# Editing a minibinder against a bacterial endonuclease

The starting design is a 73-residue minibinder modelled against a bacterial endonuclease.

Target sequence: MKEFIEKSNQAAAAYLNRRGYEIVEQPWEDDIDSPVSIVAQDEDALVFVSVAARRNSDSFPPEHVNQEELEGFAISWLKDNRDHADCAIRFDRIGLLLISPDRALIRHHVNAWGSCV

Starting binder sequence: QRELSKEEKKEELREGLRIIRDNPGALKPDSGASDEEVIESYRQKFKAQKELFQRLGKQVPSYVDEEEVKVRL

Folding the sequences together gives this model.
């Protein structure tokens, strides 16, 4: 279970890098239960990314998130990283579905609940 | 109301982000500000930006990108 979650977060970060994002921090490395797995820069936006993954299923992980928890994470993160105070803030969701031993589908919900700051 | 294409959604998101950058919604905290003051400043930023888009009658869209990838699991 832990290895699957770690590999899934690594795949999400790699996907974001391929899409031109700069990875700023990967909170999952310090706390696997972090509500935000990846903090990344996309052009002028600072992006807080939640990641979920599923295997042995025909459907992606549930898309719902606790928005208050994610906003709280972002505010706390910005308090400790004040150099990013001028960035617009965006929240994304990445779902991964393992479809074979070595292949997965990625579904990236950009601006996942239509809120940016 | 017609559904926006993915490319139209991407452009609308970029425009929304530019509006946020051009309309700062939170005061920068003083260099000596406490943690609580900084936290409150960001809370006001979230509130102000939500109110800005409501006032302008705009909603910034979401969209989905998909990709099949190799994984090591």

The binder meets the target with two helices and a strand. Its first helix lies near target Asp44 and Ala88, and its second runs along the target helix bearing Glu71, Ile75 and Lys79. From Tyr63 to Val71, the binder's strand and the loop after it pair backbone to backbone with the target segment from Val110 back to Asp102, while acidic side chains reach toward target arginines.

All structures and outcomes here are computed: each verdict comes from a predicted complex, and nothing has been measured at the bench. Each candidate is compared with its parent, the best design so far.

## 1. I20K/F46M/L73M

Together, I20K, F46M and L73M are predicted to destabilize the complex. In the binder's first helix, Ile20 rests against target Ala88, Cys116 and Val117, whereas lysine only grazes the target. Met46, in the second helix, keeps target Ile75 and trades Val117 for Glu71. At the binder's tail, Met73 adds target Ser8 and Leu98 to Phe4 and Lys7. Placing a charge by a nonpolar patch may be the cost, but the edits cannot be separated. The starting design remains the parent.

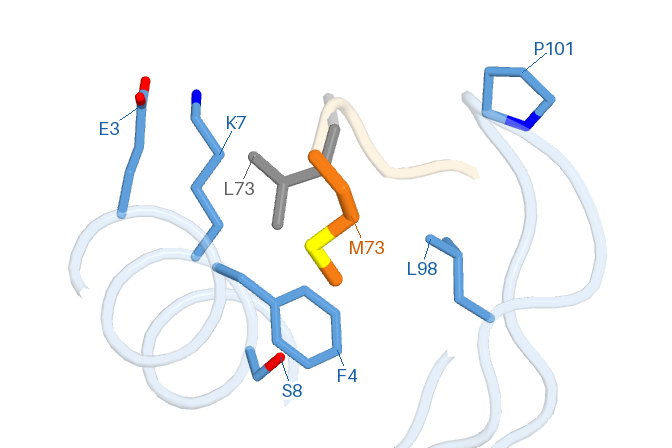
L73M, with the old side chain in gray, the new one in orange, and target residues including Phe4, Lys7, Ser8 and Leu98 in blue. The close-ups each come from a single predicted structure, whose polar contacts are dashed; the text follows the consensus of the predictions, so the two can differ.

## 2. V69K

V69K is predicted to destabilize the complex strongly and is dropped. Val69, in the binder's strand, pairs with the backbone of target Ala104 and nestles against Ala104 and Ile106. With lysine there, the binder cannot be placed reliably, so its new contacts are unknown. Valine is branched near the backbone and suits strands, while a long, charged side chain probably fits this nonpolar spot poorly.

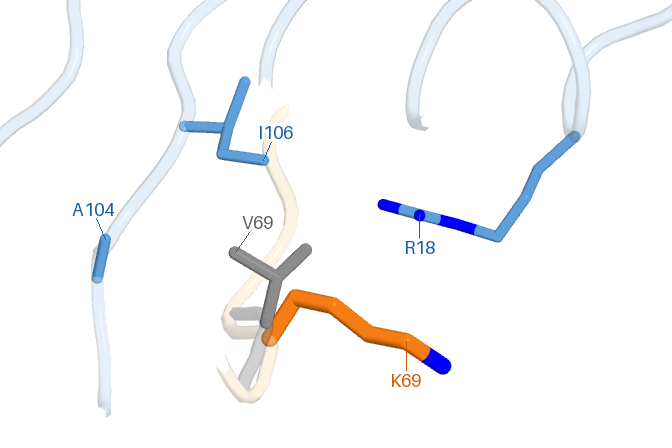
V69K beside target Arg18, Ala104 and Ile106.

## 3. F46L/K70R/L73Q

The candidate F46L/K70R/L73Q is predicted to stabilize the complex. Binder Leu46 keeps target Ile75 and exchanges Val117 for Glu71 and Ile89. At the end of the binder's strand, Lys70 only brushes target Asp102, but arginine forms a salt bridge with it. Binder Gln73 leaves target Phe4 and Lys7 to hydrogen-bond with the backbone of Pro101. Any of these changes could contribute, and all three edits pass into the new parent.

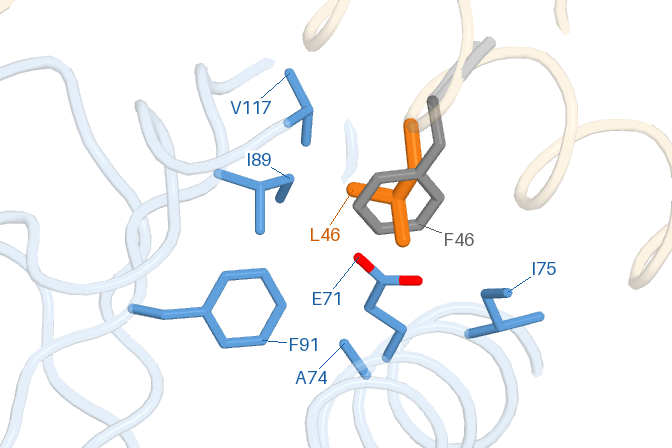
F46L among target Glu71, Ala74, Ile75, Ile89, Phe91 and Val117.

## 4. F53Y

On its own, F53Y is predicted to stabilize the complex. Phe53, in the binder's second helix, makes only glancing contact with target Ile89 and Asn111. Tyrosine hydrogen-bonds to the Ile89 backbone and leans on target Trp113, and binder Gln49 gains a hydrogen bond to the backbone of target Cys87. The added hydroxyl probably anchors a loosely held ring without sacrificing its aromatic surface. F53Y is carried forward.

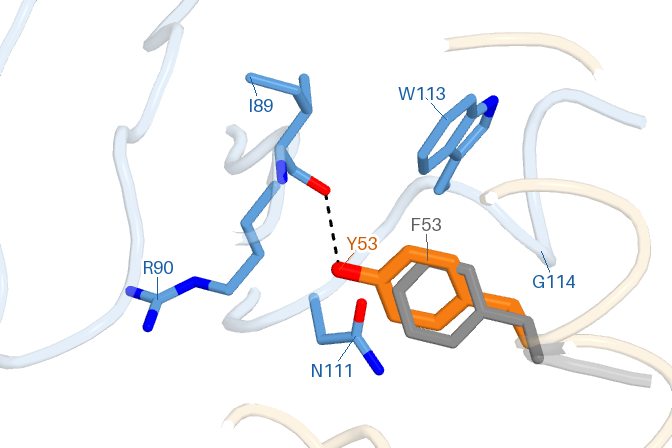
F53Y with target Ile89, Arg90, Asn111 and Trp113.

## 5. L46V

L46V leaves the predicted stability about unchanged. Although shorter, valine in the binder's second helix reaches the same target residues as leucine: Glu71, Ile75 and Trp113. A smaller nonpolar side chain therefore seems sufficient here, but it offers no advantage, and the parent keeps leucine.

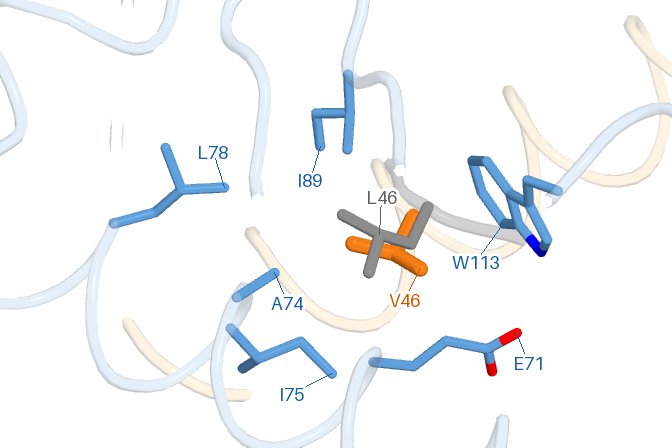
L46V facing target Glu71, Ile75, Trp113 and their neighbors.

## 6. V71I

A large predicted destabilization follows from V71I. Val71, in the loop after the binder's strand, pairs with the backbone of target Asp102 and lies against Asp102, Arg103 and Ala104. Isoleucine retains the backbone bond and the Ala104 contact, but otherwise turns to target Lys7, Ala11 and Leu96. The extra carbon may shift the tail, although the contacts do not explain so large a penalty. Valine stays.

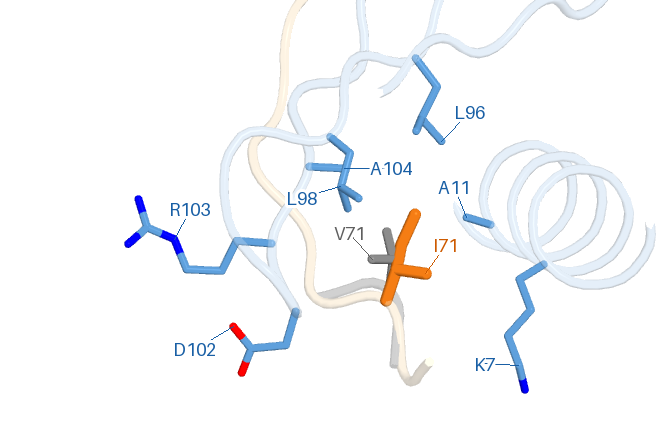
V71I amid target Lys7, Ala11, Leu96, Asp102, Arg103 and Ala104.

## 7. L46Y

With L46Y, the complex is predicted to be about as stable as the parent's. The binder's tyrosine hydrogen-bonds to target Glu71 and reaches Ile89 and Phe91 in place of Ile75 and Trp113. Binder Lys50 and Tyr53 also lose touch with target Trp113. The gains and losses plausibly cancel, showing that a new hydrogen bond need not improve a design. The parent is retained.

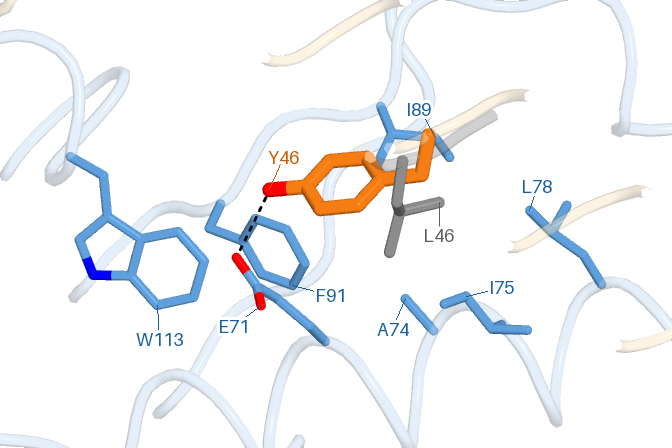
L46Y with target residues including Glu71, Ile89, Phe91 and Trp113.

## 8. R18N/L46W/Q49V

R18N/L46W/Q49V is predicted to destabilize the complex greatly. Binder Arg18 has only faint contact with target Asp44, and asparagine finds no lasting partner. Binder Trp46 keeps leucine's neighbors and adds target Ile89 and Phe91. Binder Gln49 hydrogen-bonds to the backbone of target Cys87 and Ile89, which valine's side chain cannot do. Losing that anchor may outweigh the broader packing, though no edit is isolated. None is kept.

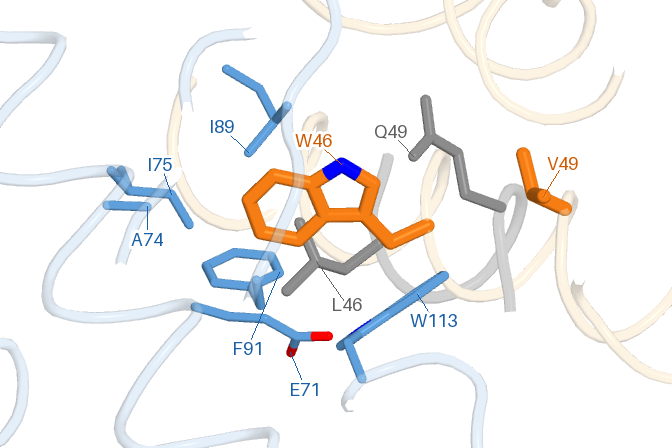
L46W and Q49V near target Glu71, Ile75, Ile89, Phe91 and Trp113, with the old binder laid onto the new pose.

## 9. L17V/D65N/V69S

Combining L17V, D65N and V69S is predicted to be strongly destabilizing, so the parent stands. No dependable arrangement of the chains emerges, leaving only the old contacts to reason from. The edits shorten binder Leu17, which touches target Ala88, neutralize binder Asp65, which forms a salt bridge with target Arg19, and make binder position 69 polar. The result echoes V69K, but serine cannot be singled out.

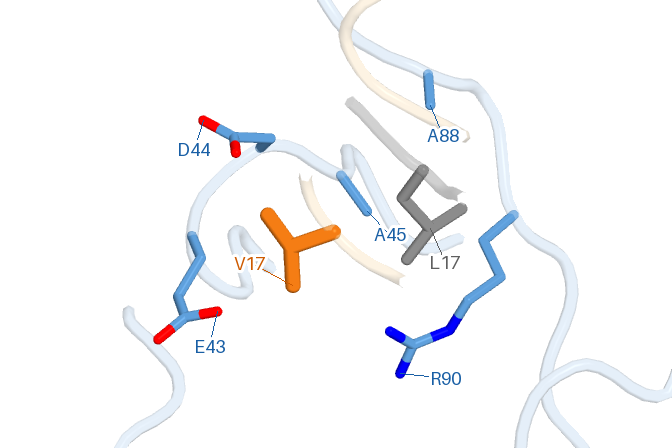
L17V, laid onto the earlier design's pose, near target Asp44, Ala45, Ala88 and Arg90.

## 10. Y63W

Y63W is predicted to destabilize the complex severely. Tyr63 opens the binder's strand, pairing with the backbone of target Val110 and resting against that residue. The tryptophan variant has no trustworthy modelled position. Its larger double ring may be hard to accommodate while the backbones stay paired, but that is an inference. The edit is discarded.

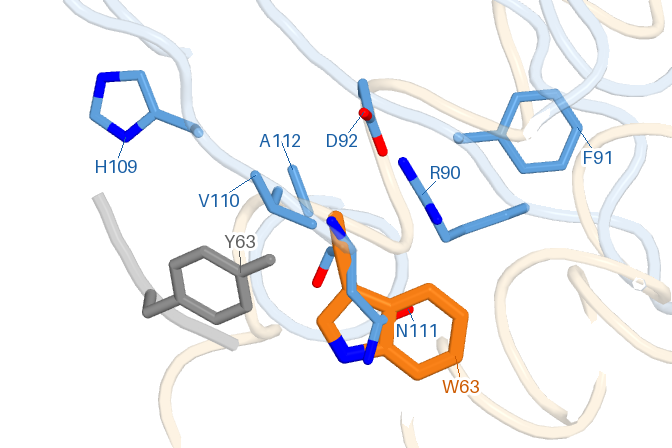
Y63W, laid onto the earlier design's pose, beside target Arg90, Asp92, His109, Val110 and Asn111.

## 11. V38E/Y63V/R72H

The prediction for V38E/Y63V/R72H is a much less stable complex. Glu38, in the binder's second helix, stays against target Lys79 and forms a salt bridge with Arg82. Binder Val63 keeps the backbone bond to target Val110 but loses tyrosine's packing. Binder position 72 swaps a marginal contact with target Asp102 for one with Lys7. The lost packing is one possible cause, as is binder Gln49 losing its bond to target Cys87. The parent is unchanged.

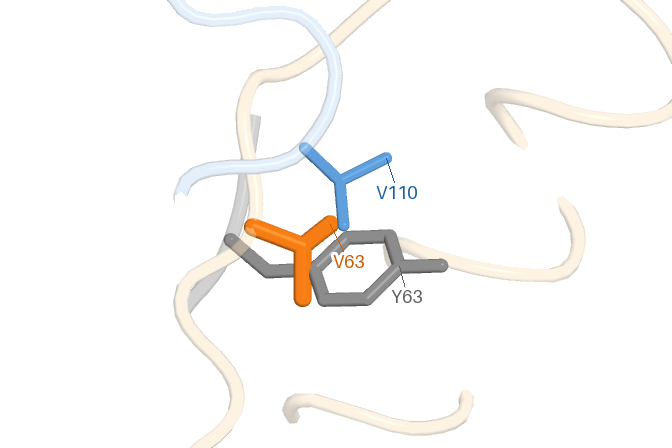
Y63V next to target Val110.

## 12. R72S

R72S is predicted to destabilize the complex by a wide margin. Arg72, in the binder's tail, only skims target Asp102, yet with serine the binder's placement becomes uncertain. The contacts do not account for this. Arginine stays, and the lesson is that a residue with little visible role is not necessarily free to change.

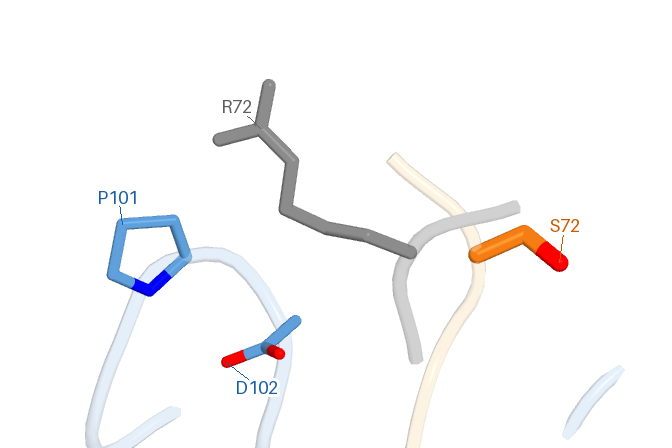
R72S alongside target Pro101 and Asp102.

## 13. R21L/L46F/V64S

Made together, R21L, L46F and V64S are predicted to destabilize the complex sharply. Binder Leu21 gives up arginine's salt bridge with target Asp44 and sits against Cys87 and Ala88. Binder Phe46 gains target Ala74, Ile89 and Phe91 but loses Trp113. In the strand, Ser64 replaces valine's packing against target Arg107 and His109 with a hydrogen bond to His109. The lost charge pair and strand packing may both matter, though their shares are unknown. The candidate is set aside.

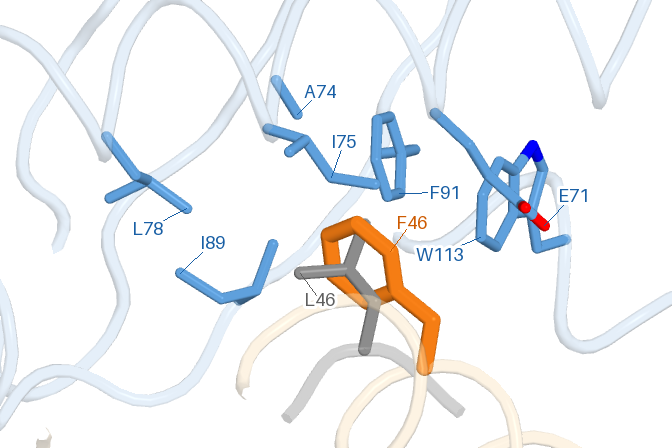
L46F among target Glu71, Ala74, Ile75, Ile89, Phe91 and Trp113.

## 14. Q49L/D65L/E66Y

Q49L/D65L/E66Y brings a large predicted destabilization and is not adopted. Binder Leu49 touches target Trp113 but forfeits glutamine's bonds to the Cys87 and Ile89 backbone. Binder Leu65 still pairs with the backbone of target His108, without the salt bridge to Arg19. Binder Tyr66 reaches target Phe60 and replaces the salt bridge to Arg107 with a hydrogen bond. Taken together, the added nonpolar contact appears a poor exchange for well-matched polar interactions.

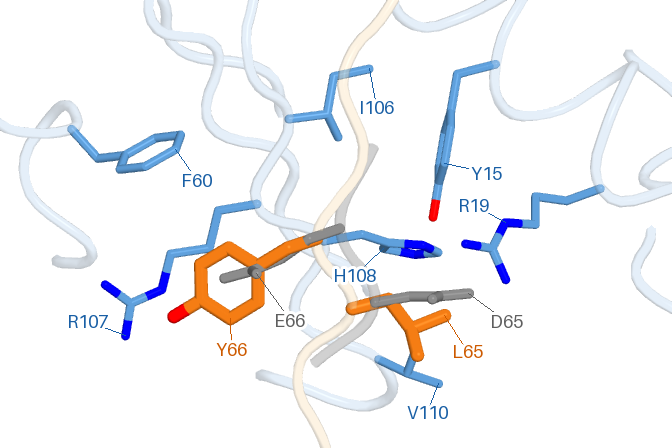
D65L and E66Y with target residues including Arg19, Phe60, Arg107 and His108.

## 15. I39E

I39E is predicted to destabilize the complex. In the binder's second helix, both isoleucine and glutamate lie against target Ile75 and Lys79. The lysine might look like a partner for an acid, but no salt bridge appears. A carboxylate beside target Ile75 probably sheds water without enough compensation, so the same neighbors make a poorer fit. The parent keeps isoleucine.

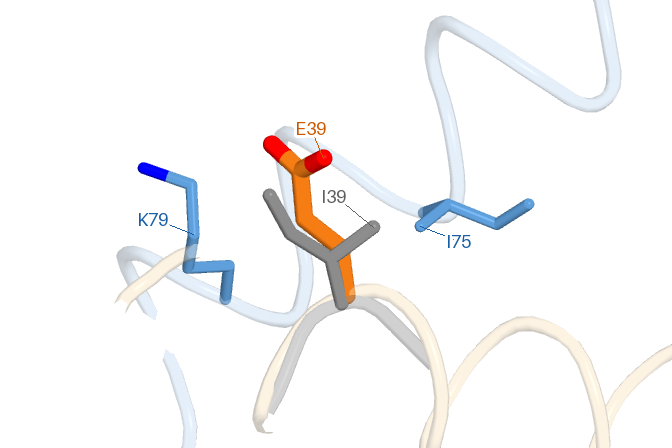
I39E against target Ile75 and Lys79.

## 16. D65A/E67Q/E68P

D65A/E67Q/E68P is predicted to destabilize the complex heavily. The binder's strand keeps its backbone bonds to target His108 and Ile106, but loses the salt bridges from Asp65 to target Arg19, from Glu67 to target Arg18 and Arg19, and from Glu68 to target Arg103. Backbone pairing alone seems insufficient on this basic surface. Proline also suits strands poorly, so charge may not be the whole explanation. The edits are dropped.

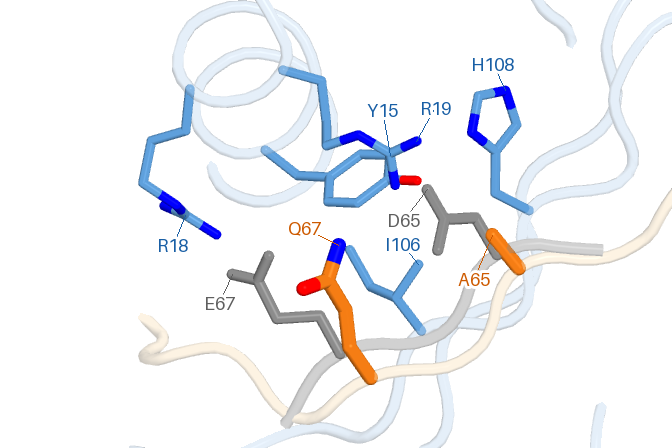
E67Q and D65A near target Tyr15, Arg18, Arg19, Ile106 and His108.

## The resulting design

The best design is candidate 4, which carries F46L/F53Y/K70R/L73Q and is predicted to form a far more stable complex than the starting design. Its interface is modelled with confidence.

Final binder sequence: QRELSKEEKKEELREGLRIIRDNPGALKPDSGASDEEVIESYRQKLKAQKELYQRLGKQVPSYVDEEEVRVRQ

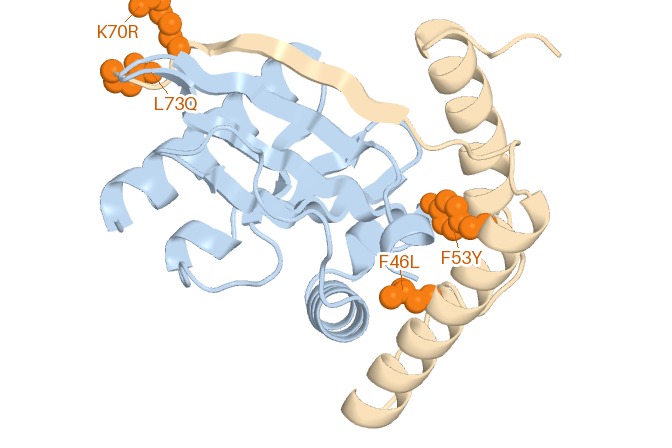
The whole final complex, with the target in pale blue, the binder in pale orange, and the side chains changed by F46L/F53Y/K70R/L73Q as orange spheres.

## What this target wants from a binder

The predictions favor a binder strand that pairs with target residues 102 to 110 and matches the surrounding side chains. That means binder Tyr63 at target Val110, a compact nonpolar Val69 at target Ala104 and Ile106, and valine rather than isoleucine at binder position 71. Acids at binder positions 65 to 68 complement target Arg18, Arg19, Arg103 and Arg107, although the evidence for them comes from combined edits.

In the binder's second helix, the predictions favor a nonpolar residue at position 39 and side chains that hydrogen-bond to the target backbone around Cys87 and Ile89. Binder Tyr53 is the one gain traced to a single edit, and Lys45 and Gln49 bond to the same stretch. Binder position 46 is more permissive, with leucine, valine and tyrosine faring alike. Leu46, Arg70 and Gln73 earn their place in the binder only as a group.

The changes to avoid, on these predictions, are lysine at binder position 69, glutamate at 39, tryptophan at 63, serine at 72, and combinations that surrender salt bridges or hydrogen bonds to the target backbone, even when they add nonpolar contact.